Optimizing a nanobody against small ribosomal subunit protein bS20 from Chlamydiota, mutation by mutation

The target is small ribosomal subunit protein bS20 from Chlamydiota, possibly one domain of it, and the binder is a nanobody; residues are numbered sequentially along each chain as shown.

Target sequence: MISPSNKTLTQKIFMTEEKKKNKRPTAQKRDIRNEKRRVINKSFKSEVRTTMRTFEGAWKNQDKEKTEEILKMVYRMVDKCVKRGIYKPNKAARIKATAYAQCAALAS

Starting nanobody, the first template: QVQLQESGGGLVQAGGSLRLSCAVSGITFRNYFMYWYRQAPGKQRELVAIINGMGFTTYADSAKGRFTISRDNTKNTVYLQMDNLKPEDTAVYYCNAFNANNNYWGQGTQVTVSS

This is the structural model for those sequences.
Amino acid sequence: MISPSNKTLTQKIFMTEEKKKNKRPTAQKRDIRNEKRRVINKSFKSEVRTTMRTFEGAWKNQDKEKTEEILKMVYRMVDKCVKRGIYKPNKAARIKATAYAQCAALAS
Amino acid sequence: QVQLQESGGGLVQAGGSLRLSCAVSGITFRNYFMYWYRQAPGKQRELVAIINGMGFTTYADSAKGRFTISRDNTKNTVYLQMDNLKPEDTAVYYCNAFNANNNYWGQGTQVTVSS
């Protein structure tokens, strides 16, 4: 069982520095891209939730004009979420159908 | 204390442009939808444009193609760029901050478009 020595520690430090230095630029770019995508997708999901809550607030206040205009925004946002791979098409369709039904009930 | 302060109104000739601003304090600005409304003399207040916290927009038919709503979340400010102004755009323009729980209004800024 070999305790760290000057030769072993020096080789270990050198290999550690070489490993850090040899991390490929493509792997670093991919890691940065993945985290950026994760943050952006989290922001989209959060804003969809906020938009739906704002839609429901307008709907509860029986504000037909605000409700109808926010519904248009809901459609655009969930379509964008499908395009970005955040939602599957069926989820987007469910959200749209629910919001549309709420808005149509207000128009009666 | 919540404050919405509109500015940038005034008198402009038809075909001209104006940029309205609304500075907001006392709320978490990015969590609010921002609206521009207008009210001409003798008419009901009408929606002009909406922008959500992420920058998605909708416009009333009367504003499409001529007006642009934008926001700067670092300055807690919403803008309305109005191009190719017409006399029928003459109104008091109001800034409105809305979310599920709260609805705040500014005092309005006058826009007058002369022929």
């Amino acid at each position: 069982m070999i305790s760290p020595s000057n030769k072993t520690l020096t080789q270990k430090i050198f290999m550690t520095e070489e490993k850090k230095k040899n991390k490929r630029p493509t792997a670093q770019k991919r890691d940065i891209r993945n985290e950026k995508r994760r943050v952006i997708n989290k922001s989209f999901k959060s804003e969809v939730r906020t938009t739906m809550r704002t839609f429901e607030g307008a709907w509860k206040n029986q504000d037909k004009e605000k409700t109808e205009e926010i519904l248009k925004m809901v459609y655009r946002m969930v379509d964008k979420c499908v395009k970005r791979g955040i939602y599957k098409p069926n989820k987007a369709a469910r959200i749209k159908a629910t919001a549309y039904a709420q808005c149509a009930a207000l128009a009666s | 204390q919540v404050q919405l302060q509109e500015s940038g109104g005034g008198l402009v000739q038809a075909g001209g442009s104006l940029r309205l601003s609304c500075a907001v304090s006392g709320i978490t600005f990015r969590n609010y939808f921002m609206y521009w409304y207008r009210q001409a003399p003798g008419k009901q207040r009408e929606l002009v444009a909406i922008i959500n916290g992420m920058g998605f927009t909708t416009y009333a038919d009367s504003a499409k193609g001529r007006f642009t709503i934008s926001r700067d979340n670092t300055k807690n400010t919403v803008y309305l760029q109005m191009d190719n102004l017409k006399p029928e755009d003459t109104a008091v323009y109001y800034c409105n901050a809305f979310n599920a729980n709260n609805n705040y209004w500014g005092q309005g800024t006058q826009v007058t478009v002369s022929s």

Structures and outcomes alike are computed here, so every change in binding described below is a prediction and not a measurement.

The first round paired p.Met54Tyr with p.Thr57Asp, both in CDR2. In the template, Met54 sat against target residues Ser43, Phe44 and Glu47, while the backbone of Thr57 hydrogen-bonded to target Arg76. The pair was predicted to be harmless, with no real change in rank, and the template stayed as it was. Tyr54 kept Phe44 and Glu47 but lost Ser43. Asp57 kept the backbone hydrogen bond and added a salt bridge to Arg76. That opposite-charge pairing makes chemical sense, yet it brought no predicted gain, and the contacts don't say why.

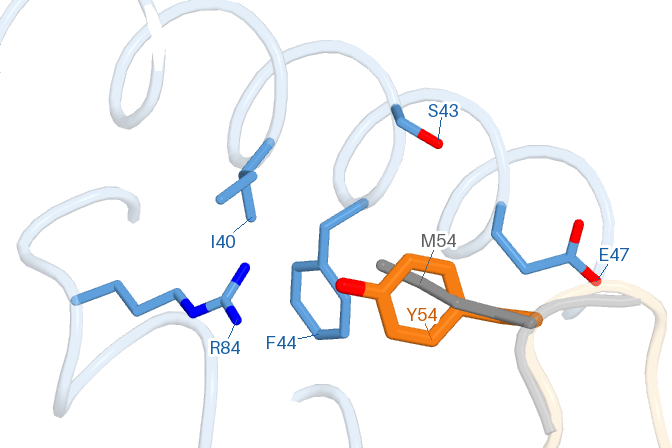
Close-up of p.Met54Tyr, with the old side chain in gray, the new one in orange and target residues including Phe44 and Glu47 in blue. Only one of the repeated predictions is pictured each time, with dashes for its possible hydrogen bonds; the text goes by what most predictions agree on, which may be fewer bonds.

The second round tested p.Phe33Tyr in CDR1. Phe33 lay against Thr51, Thr54, Ile70 and Met73 of the target. The mutation ranked worse, so Phe33 stayed. Tyr33 gained a hydrogen bond to Thr51 but lost Ile70, and elsewhere the binder's Ile50 lost Met73 and its Gly53 lost a backbone hydrogen bond to Glu47. A likely reason is size: the ring with its added hydroxyl may have been slightly too large for the site.

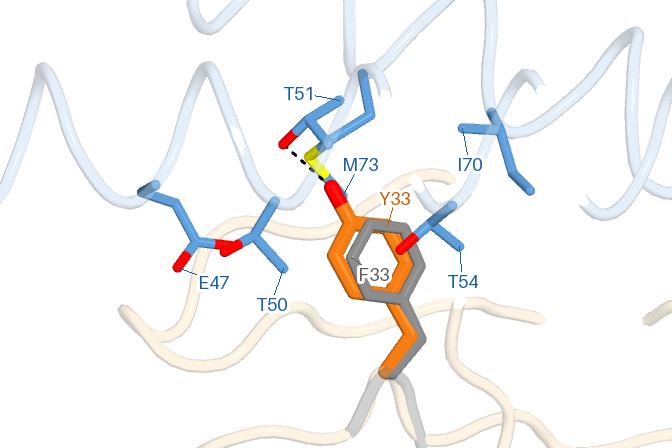
Close-up of p.Phe33Tyr beside target residues Thr51, Thr54, Ile70 and Met73.

Next came p.Asn31Ile in CDR1 together with p.Ile50Leu in CDR2. Asn31 made only marginal contact with target Thr50, whereas Ile50 rested on Glu69 and Met73. This pair ranked better and became the new template. Ile31 was as marginal as Asn31 had been, and Leu50 touched the same two residues as Ile50. Nearby, the binder's Thr58 picked up Glu69 while Phe56 let go of Arg76. These contacts hardly explain the gain, and this round alone can't say which mutation earned it.

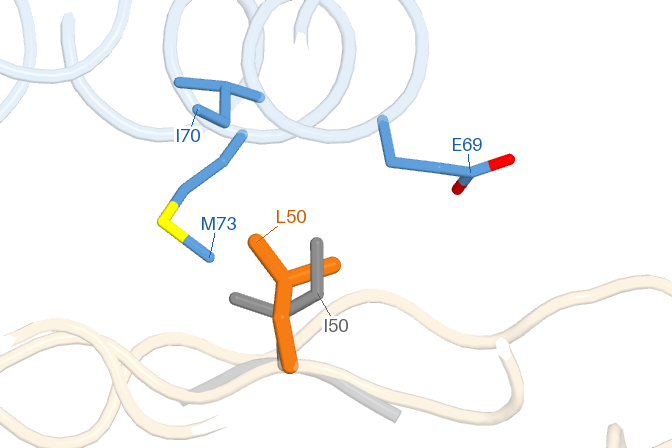
Close-up of p.Ile50Leu beside target residues Glu69, Ile70 and Met73.

On that template, p.Tyr35Lys in CDR1 was combined with p.Leu50Met in CDR2. Tyr35 lay against target Lys66, and Leu50 against Glu69 and Met73. A large predicted loss followed, and the template was kept. Met50 held both of its neighbors, but Lys35 had no lasting contact with the target. The nanobody also settled in a shifted position, losing the Tyr37 hydrogen bond to Lys66 and both of Leu47's contacts with Glu65. Putting a positive lysine near the positive Lys66 is a plausible cause, though the two mutations weren't separated.

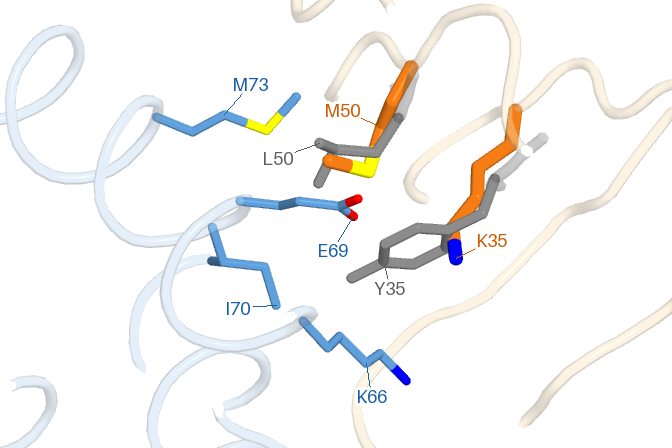
Close-up of p.Tyr35Lys and p.Leu50Met beside target residues Lys66, Glu69, Ile70 and Met73.

Position 33 came up again with p.Phe33Trp, where the phenylalanine still touched Thr51, Thr54, Ile70 and Met73. The mutation was predicted to be strongly harmful, and Phe33 was retained. Trp33 reached all four of the same residues, but its neighbors changed: Leu50 lost Met73, and Asn52 gave up Thr51 and Met73 for a hydrogen bond to Glu47. The bulk of tryptophan probably disturbed the residues around it.

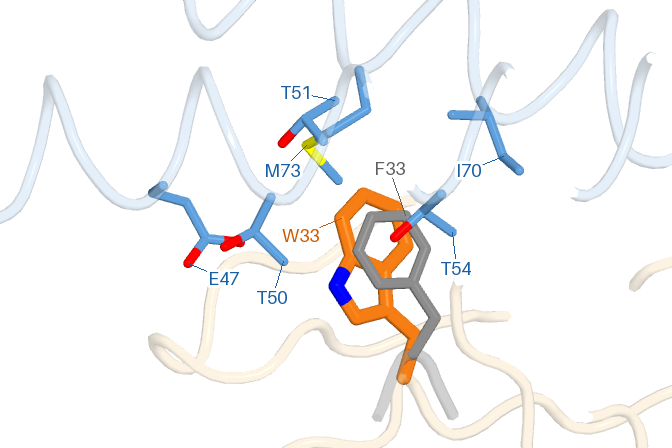
Close-up of p.Phe33Trp beside target residues Glu47, Thr51, Thr54, Ile70 and Met73.

Then p.Asn52Glu was tried in CDR2. Asn52 lay against Glu47 and Met73 and hydrogen-bonded to Thr51. The mutation ranked worse and was not carried forward. Glu52 stayed beside Glu47 and Met73 but lost the hydrogen bond to Thr51, and Thr58 lost its contact with Glu69. Two negative side chains, Glu52 and the target's Glu47, now sat close together, and their repulsion is the likely problem.

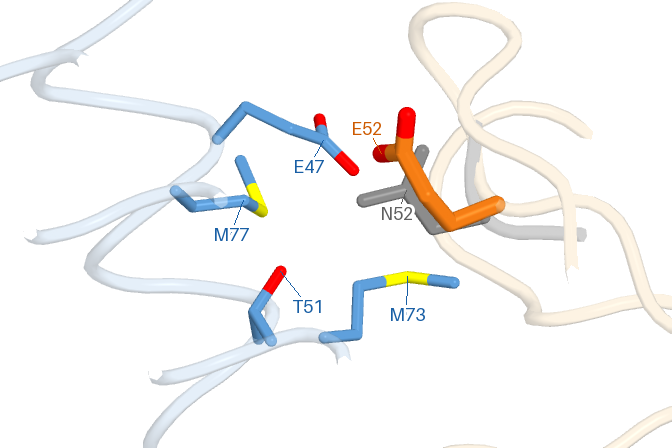
Close-up of p.Asn52Glu beside target residues Glu47, Thr51 and Met73.

Another round joined p.Leu50Asn in CDR2 to p.Phe98Asn in CDR3. Leu50 rested on Glu69 and Met73; Phe98 covered Thr54, Ala58 and Lys66. The double mutation was expected to hurt badly, and the template did not change. Both asparagines were left with only marginal contacts, Asn98 lost Ala58 altogether, and the Tyr37 hydrogen bond to Lys66 disappeared, as did Thr58's contact with Glu69. Swapping two hydrophobic side chains for small polar ones likely removed much of the buried surface, but the share of each is unknown.

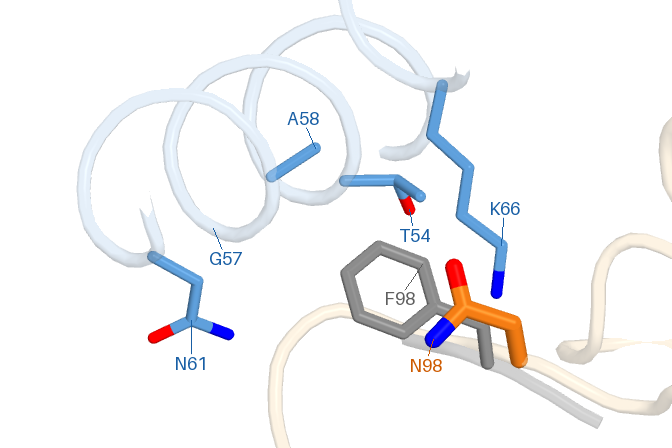
Close-up of p.Phe98Asn beside target residues Thr54, Ala58 and Lys66.

Attention moved to Phe56 in CDR2, which spanned Phe44, Met73, Met77 and Lys80, and the mutation was p.Phe56Asn. It ranked worse, leaving the phenylalanine in place. Asn56 kept the two methionines but lost Phe44 and Lys80, while Asn52 gained a hydrogen bond to Glu47. The smaller, polar side chain probably couldn't cover the same hydrophobic area.

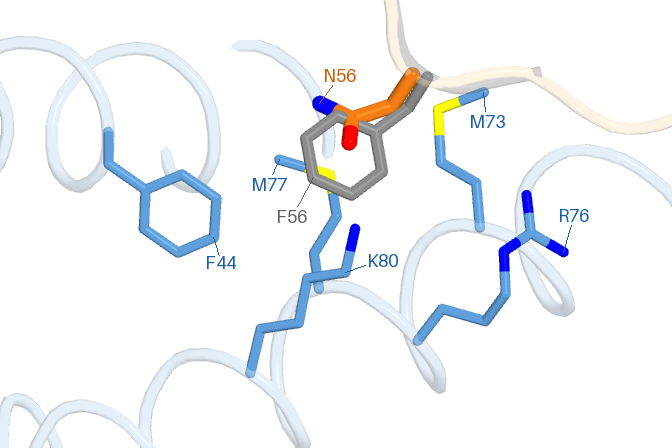
Close-up of p.Phe56Asn beside target residues Phe44, Met73, Met77 and Lys80.

The same phenylalanine, with the same four neighbors, was then replaced through p.Phe56Ser. This too brought a predicted loss, and the template stood. Ser56 still touched Met73 and formed a hydrogen bond to Arg76, but Phe44, Met77 and Lys80 were given up. One new polar contact apparently didn't make up for the lost aromatic bulk.

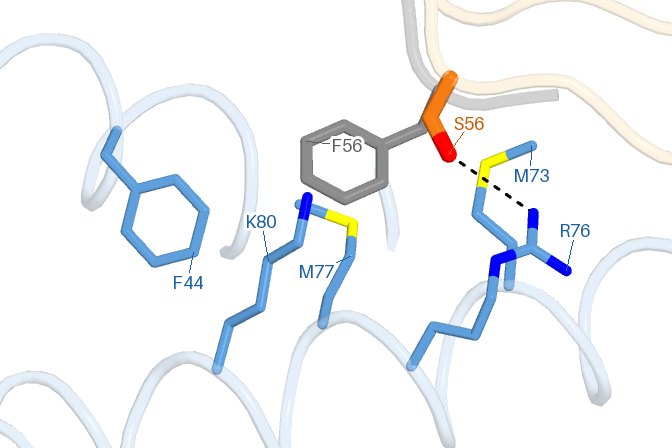
Close-up of p.Phe56Ser beside target residues Phe44, Met73, Arg76, Met77 and Lys80.

The following round combined p.Phe33Thr in CDR1 with p.Thr57Met in CDR2. Phe33 had its contacts with Thr51, Thr54, Ile70 and Met73, and Thr57 its backbone hydrogen bond to Arg76. Together they ranked worse and were dropped. Thr33 kept only a marginal contact with Thr54. Met57 preserved the backbone hydrogen bond, and Phe56 regained Arg76. The lost contacts at position 33 may have contributed, but the round can't separate the two changes.

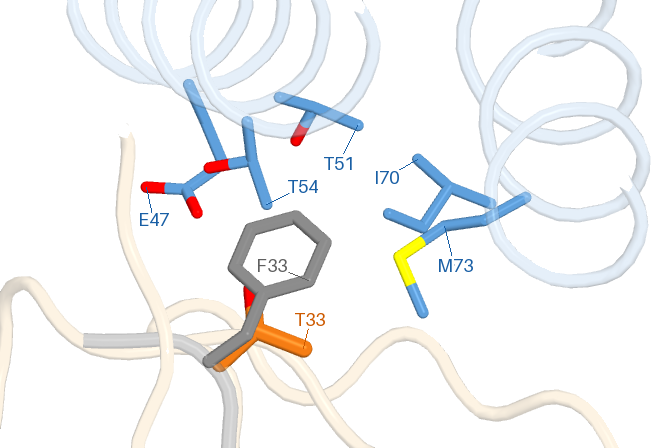
Close-up of p.Phe33Thr beside target residues Thr51, Thr54, Ile70 and Met73.

p.Phe33Thr returned in a different pairing, with p.Gly53Arg in CDR2. Besides the Phe33 contacts already described, the template had a backbone hydrogen bond from Gly53 to Glu47. The pair was predicted to be very harmful, so neither mutation was kept. Arg53 actually made more contacts: a salt bridge to Glu47, hydrogen bonds to Ser46 and Thr50, and close contact with Glu47 and Thr50. Thr33, however, had no stable partner, Asn52 exchanged Thr51 for Glu47, Thr58 lost Glu69, and the binder's Glu46 came near the target's Glu65, which has the same charge. The likely lesson is that a new salt bridge can cost more than it returns if it disturbs its surroundings.

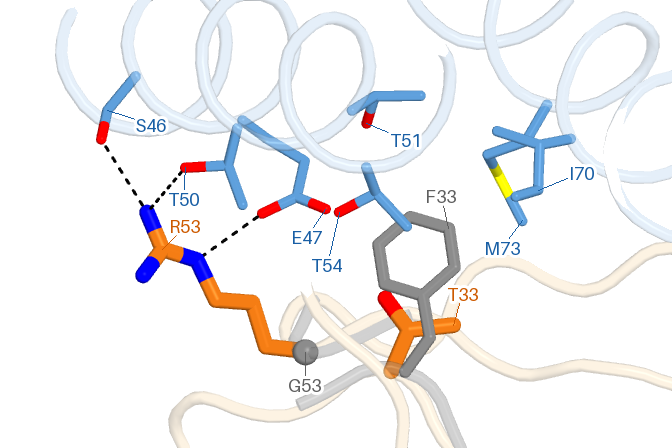
Close-up of p.Phe33Thr and p.Gly53Arg beside target residues including Ser46, Glu47, Thr50 and Thr54.

With p.Phe56Thr, the side chain facing Phe44, Met73, Met77 and Lys80 was changed once more. The predicted loss was large, and Phe56 remained. Thr56 held only Met73, and Asn52 switched its hydrogen bond from Thr51 to Glu47. As with the other small side chains here, lost hydrophobic coverage is the likely reason, although the contacts don't show why threonine fared worse than serine.

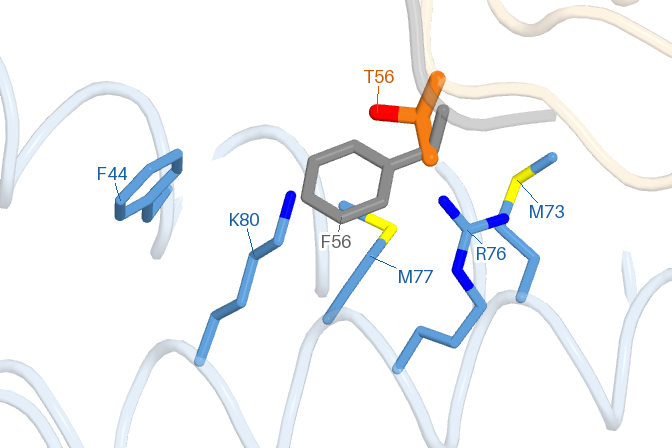
Close-up of p.Phe56Thr beside target residues Phe44, Met73, Met77 and Lys80.

p.Phe33Ser then removed the ring that touched Thr51, Thr54, Ile70 and Met73. Its rank was about level with the template, which was left unchanged. Ser33 itself had no lasting contact. Around it, Leu50 reached Ile70, Thr58 hydrogen-bonded to Glu69, and Asn52 traded Thr51 for Glu47. These gains may have offset the lost ring, which suggests that Phe33 was contributing less than its contacts implied.

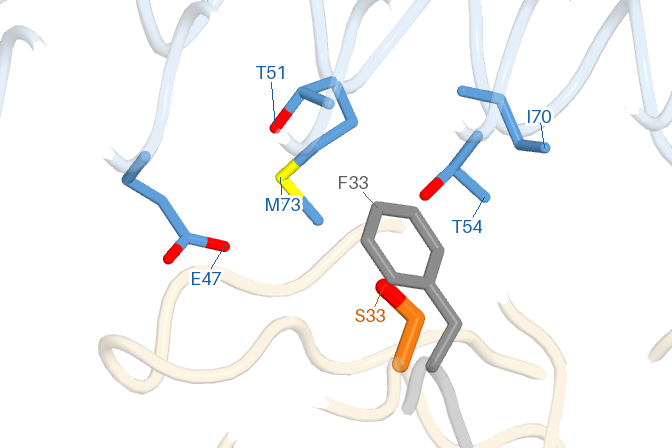
Close-up of p.Phe33Ser beside target residues Glu47, Thr51, Thr54, Ile70 and Met73.

A small change came next, p.Thr57Ser in CDR2, where Thr57 used its backbone to hydrogen-bond to Arg76. The mutation was predicted to be harmless, neither helping nor hurting noticeably, and the template kept its threonine. Ser57 made the same backbone hydrogen bond, which fits the result, since that bond doesn't depend on the side chain.

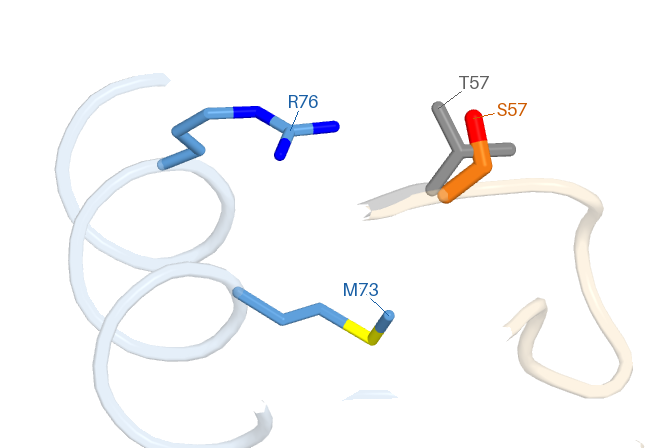
Close-up of p.Thr57Ser beside target residues Met73 and Arg76.

The mutation p.Phe33Ile again addressed the side chain resting on Thr51, Thr54, Ile70 and Met73. It ranked better and became the template. Ile33 touched only Thr54 and Ile70, while the binder's Arg30 gained a salt bridge to Glu47 and Leu47 lost both its contacts with Glu65. A plausible reading is that isoleucine stays hydrophobic but takes up less room than an aromatic ring.

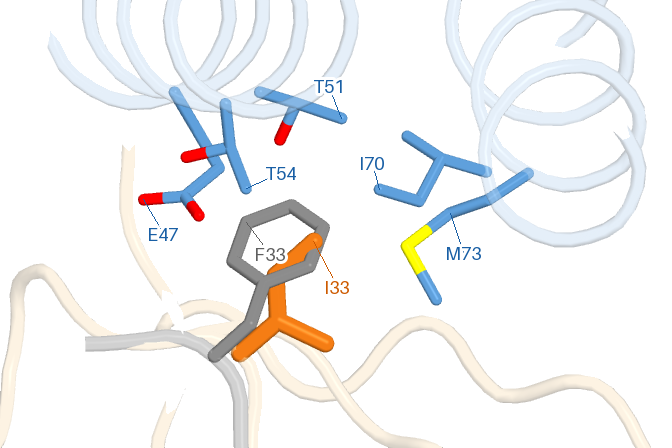
Close-up of p.Phe33Ile beside target residues Glu47, Thr51, Thr54, Ile70 and Met73.

p.Leu50Ile put isoleucine back at position 50, where leucine lay against Glu69 and Met73. The reversal ranked worse, and Leu50 was kept. Ile50 touched the same two residues, so the contacts don't explain the loss. The difference may lie in how the two branched side chains fill the space.

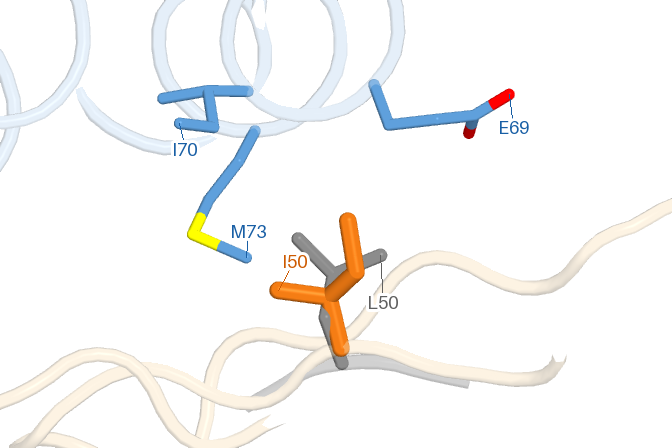
Close-up of p.Leu50Ile beside target residues Glu69, Ile70 and Met73.

p.Tyr35Phe removed only the hydroxyl from the CDR1 side chain resting on Lys66. It was predicted to be helpful, and Phe35 entered the template. Phe35 kept Lys66 and added Ile70; Leu50 also reached Ile70, and Leu47 recovered its contacts with Glu65, including the backbone hydrogen bond. The less polar ring probably suits the space beside Ile70 better.

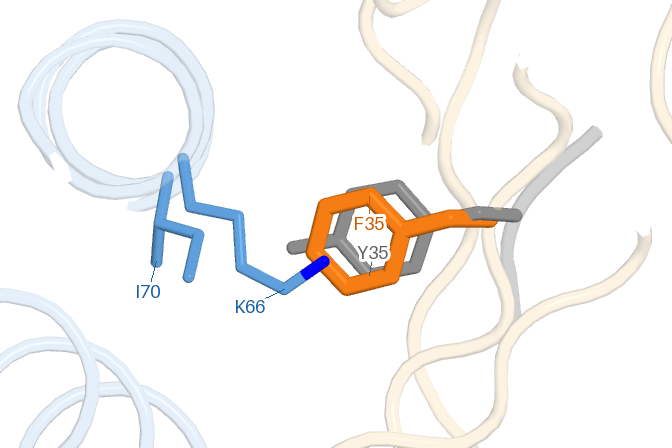
Close-up of p.Tyr35Phe beside target residues Lys66 and Ile70.

The last round tried p.Arg30Trp in CDR1, where Arg30 formed a salt bridge with Glu47. It made no clear difference to the predicted rank, and the template was not changed. Trp30 found no lasting partner on the target. The salt bridge therefore seems to add little, perhaps because it is exposed to water.

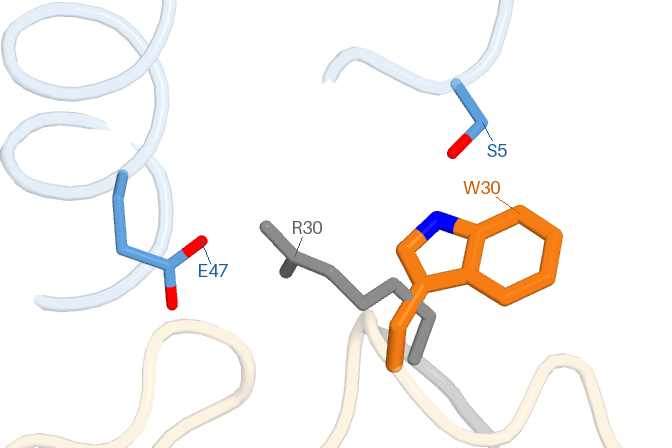
Close-up of p.Arg30Trp beside target residues Ser5 and Glu47.

The best design overall was thus the template after p.Tyr35Phe. It carries p.Asn31Ile, p.Phe33Ile, p.Tyr35Phe and p.Ile50Leu and is predicted to rank far better than the starting nanobody.

Final nanobody: QVQLQESGGGLVQAGGSLRLSCAVSGITFRIYIMFWYRQAPGKQRELVALINGMGFTTYADSAKGRFTISRDNTKNTVYLQMDNLKPEDTAVYYCNAFNANNNYWGQGTQVTVSS

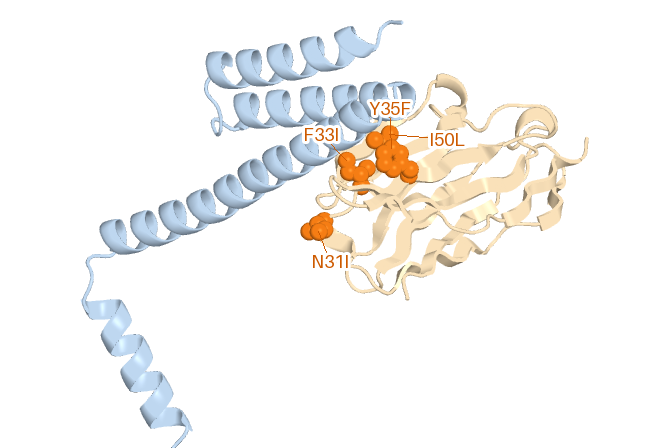
The whole final complex, with the target in pale blue, the nanobody in pale orange and the side chains that differ from the start as orange spheres.

For this target, the predictions favor a hydrophobic center framed by a few polar contacts. Position 56 wants a large aromatic: Phe56 covers Phe44, Met73, Met77 and Lys80, and asparagine, serine and threonine all ranked worse. Position 50 favors leucine, since going back to isoleucine hurt. Position 33 favors a compact hydrophobic residue: isoleucine helped, serine was neutral, and the larger tyrosine and tryptophan hurt; threonine was only tried alongside other mutations. At position 35, phenylalanine beat tyrosine beside Lys66 and Ile70, while lysine failed in a pair. Phe98 in CDR3 probably matters too, but it was only tested together with position 50.

Among the polar positions, Asn52 is best left neutral, because glutamate there faces the target's Glu47. Position 57 works mainly through its backbone, and serine was tolerated. Gly53 also bonds through its backbone, and arginine there did badly, though only alongside a change at position 33. The Arg30 salt bridge looks optional. The things to avoid are small polar side chains at position 56, extra bulk at position 33, and charges placed near like charges on the target. A new hydrogen bond or salt bridge should not be counted as a gain until its effect on the neighboring contacts has been checked.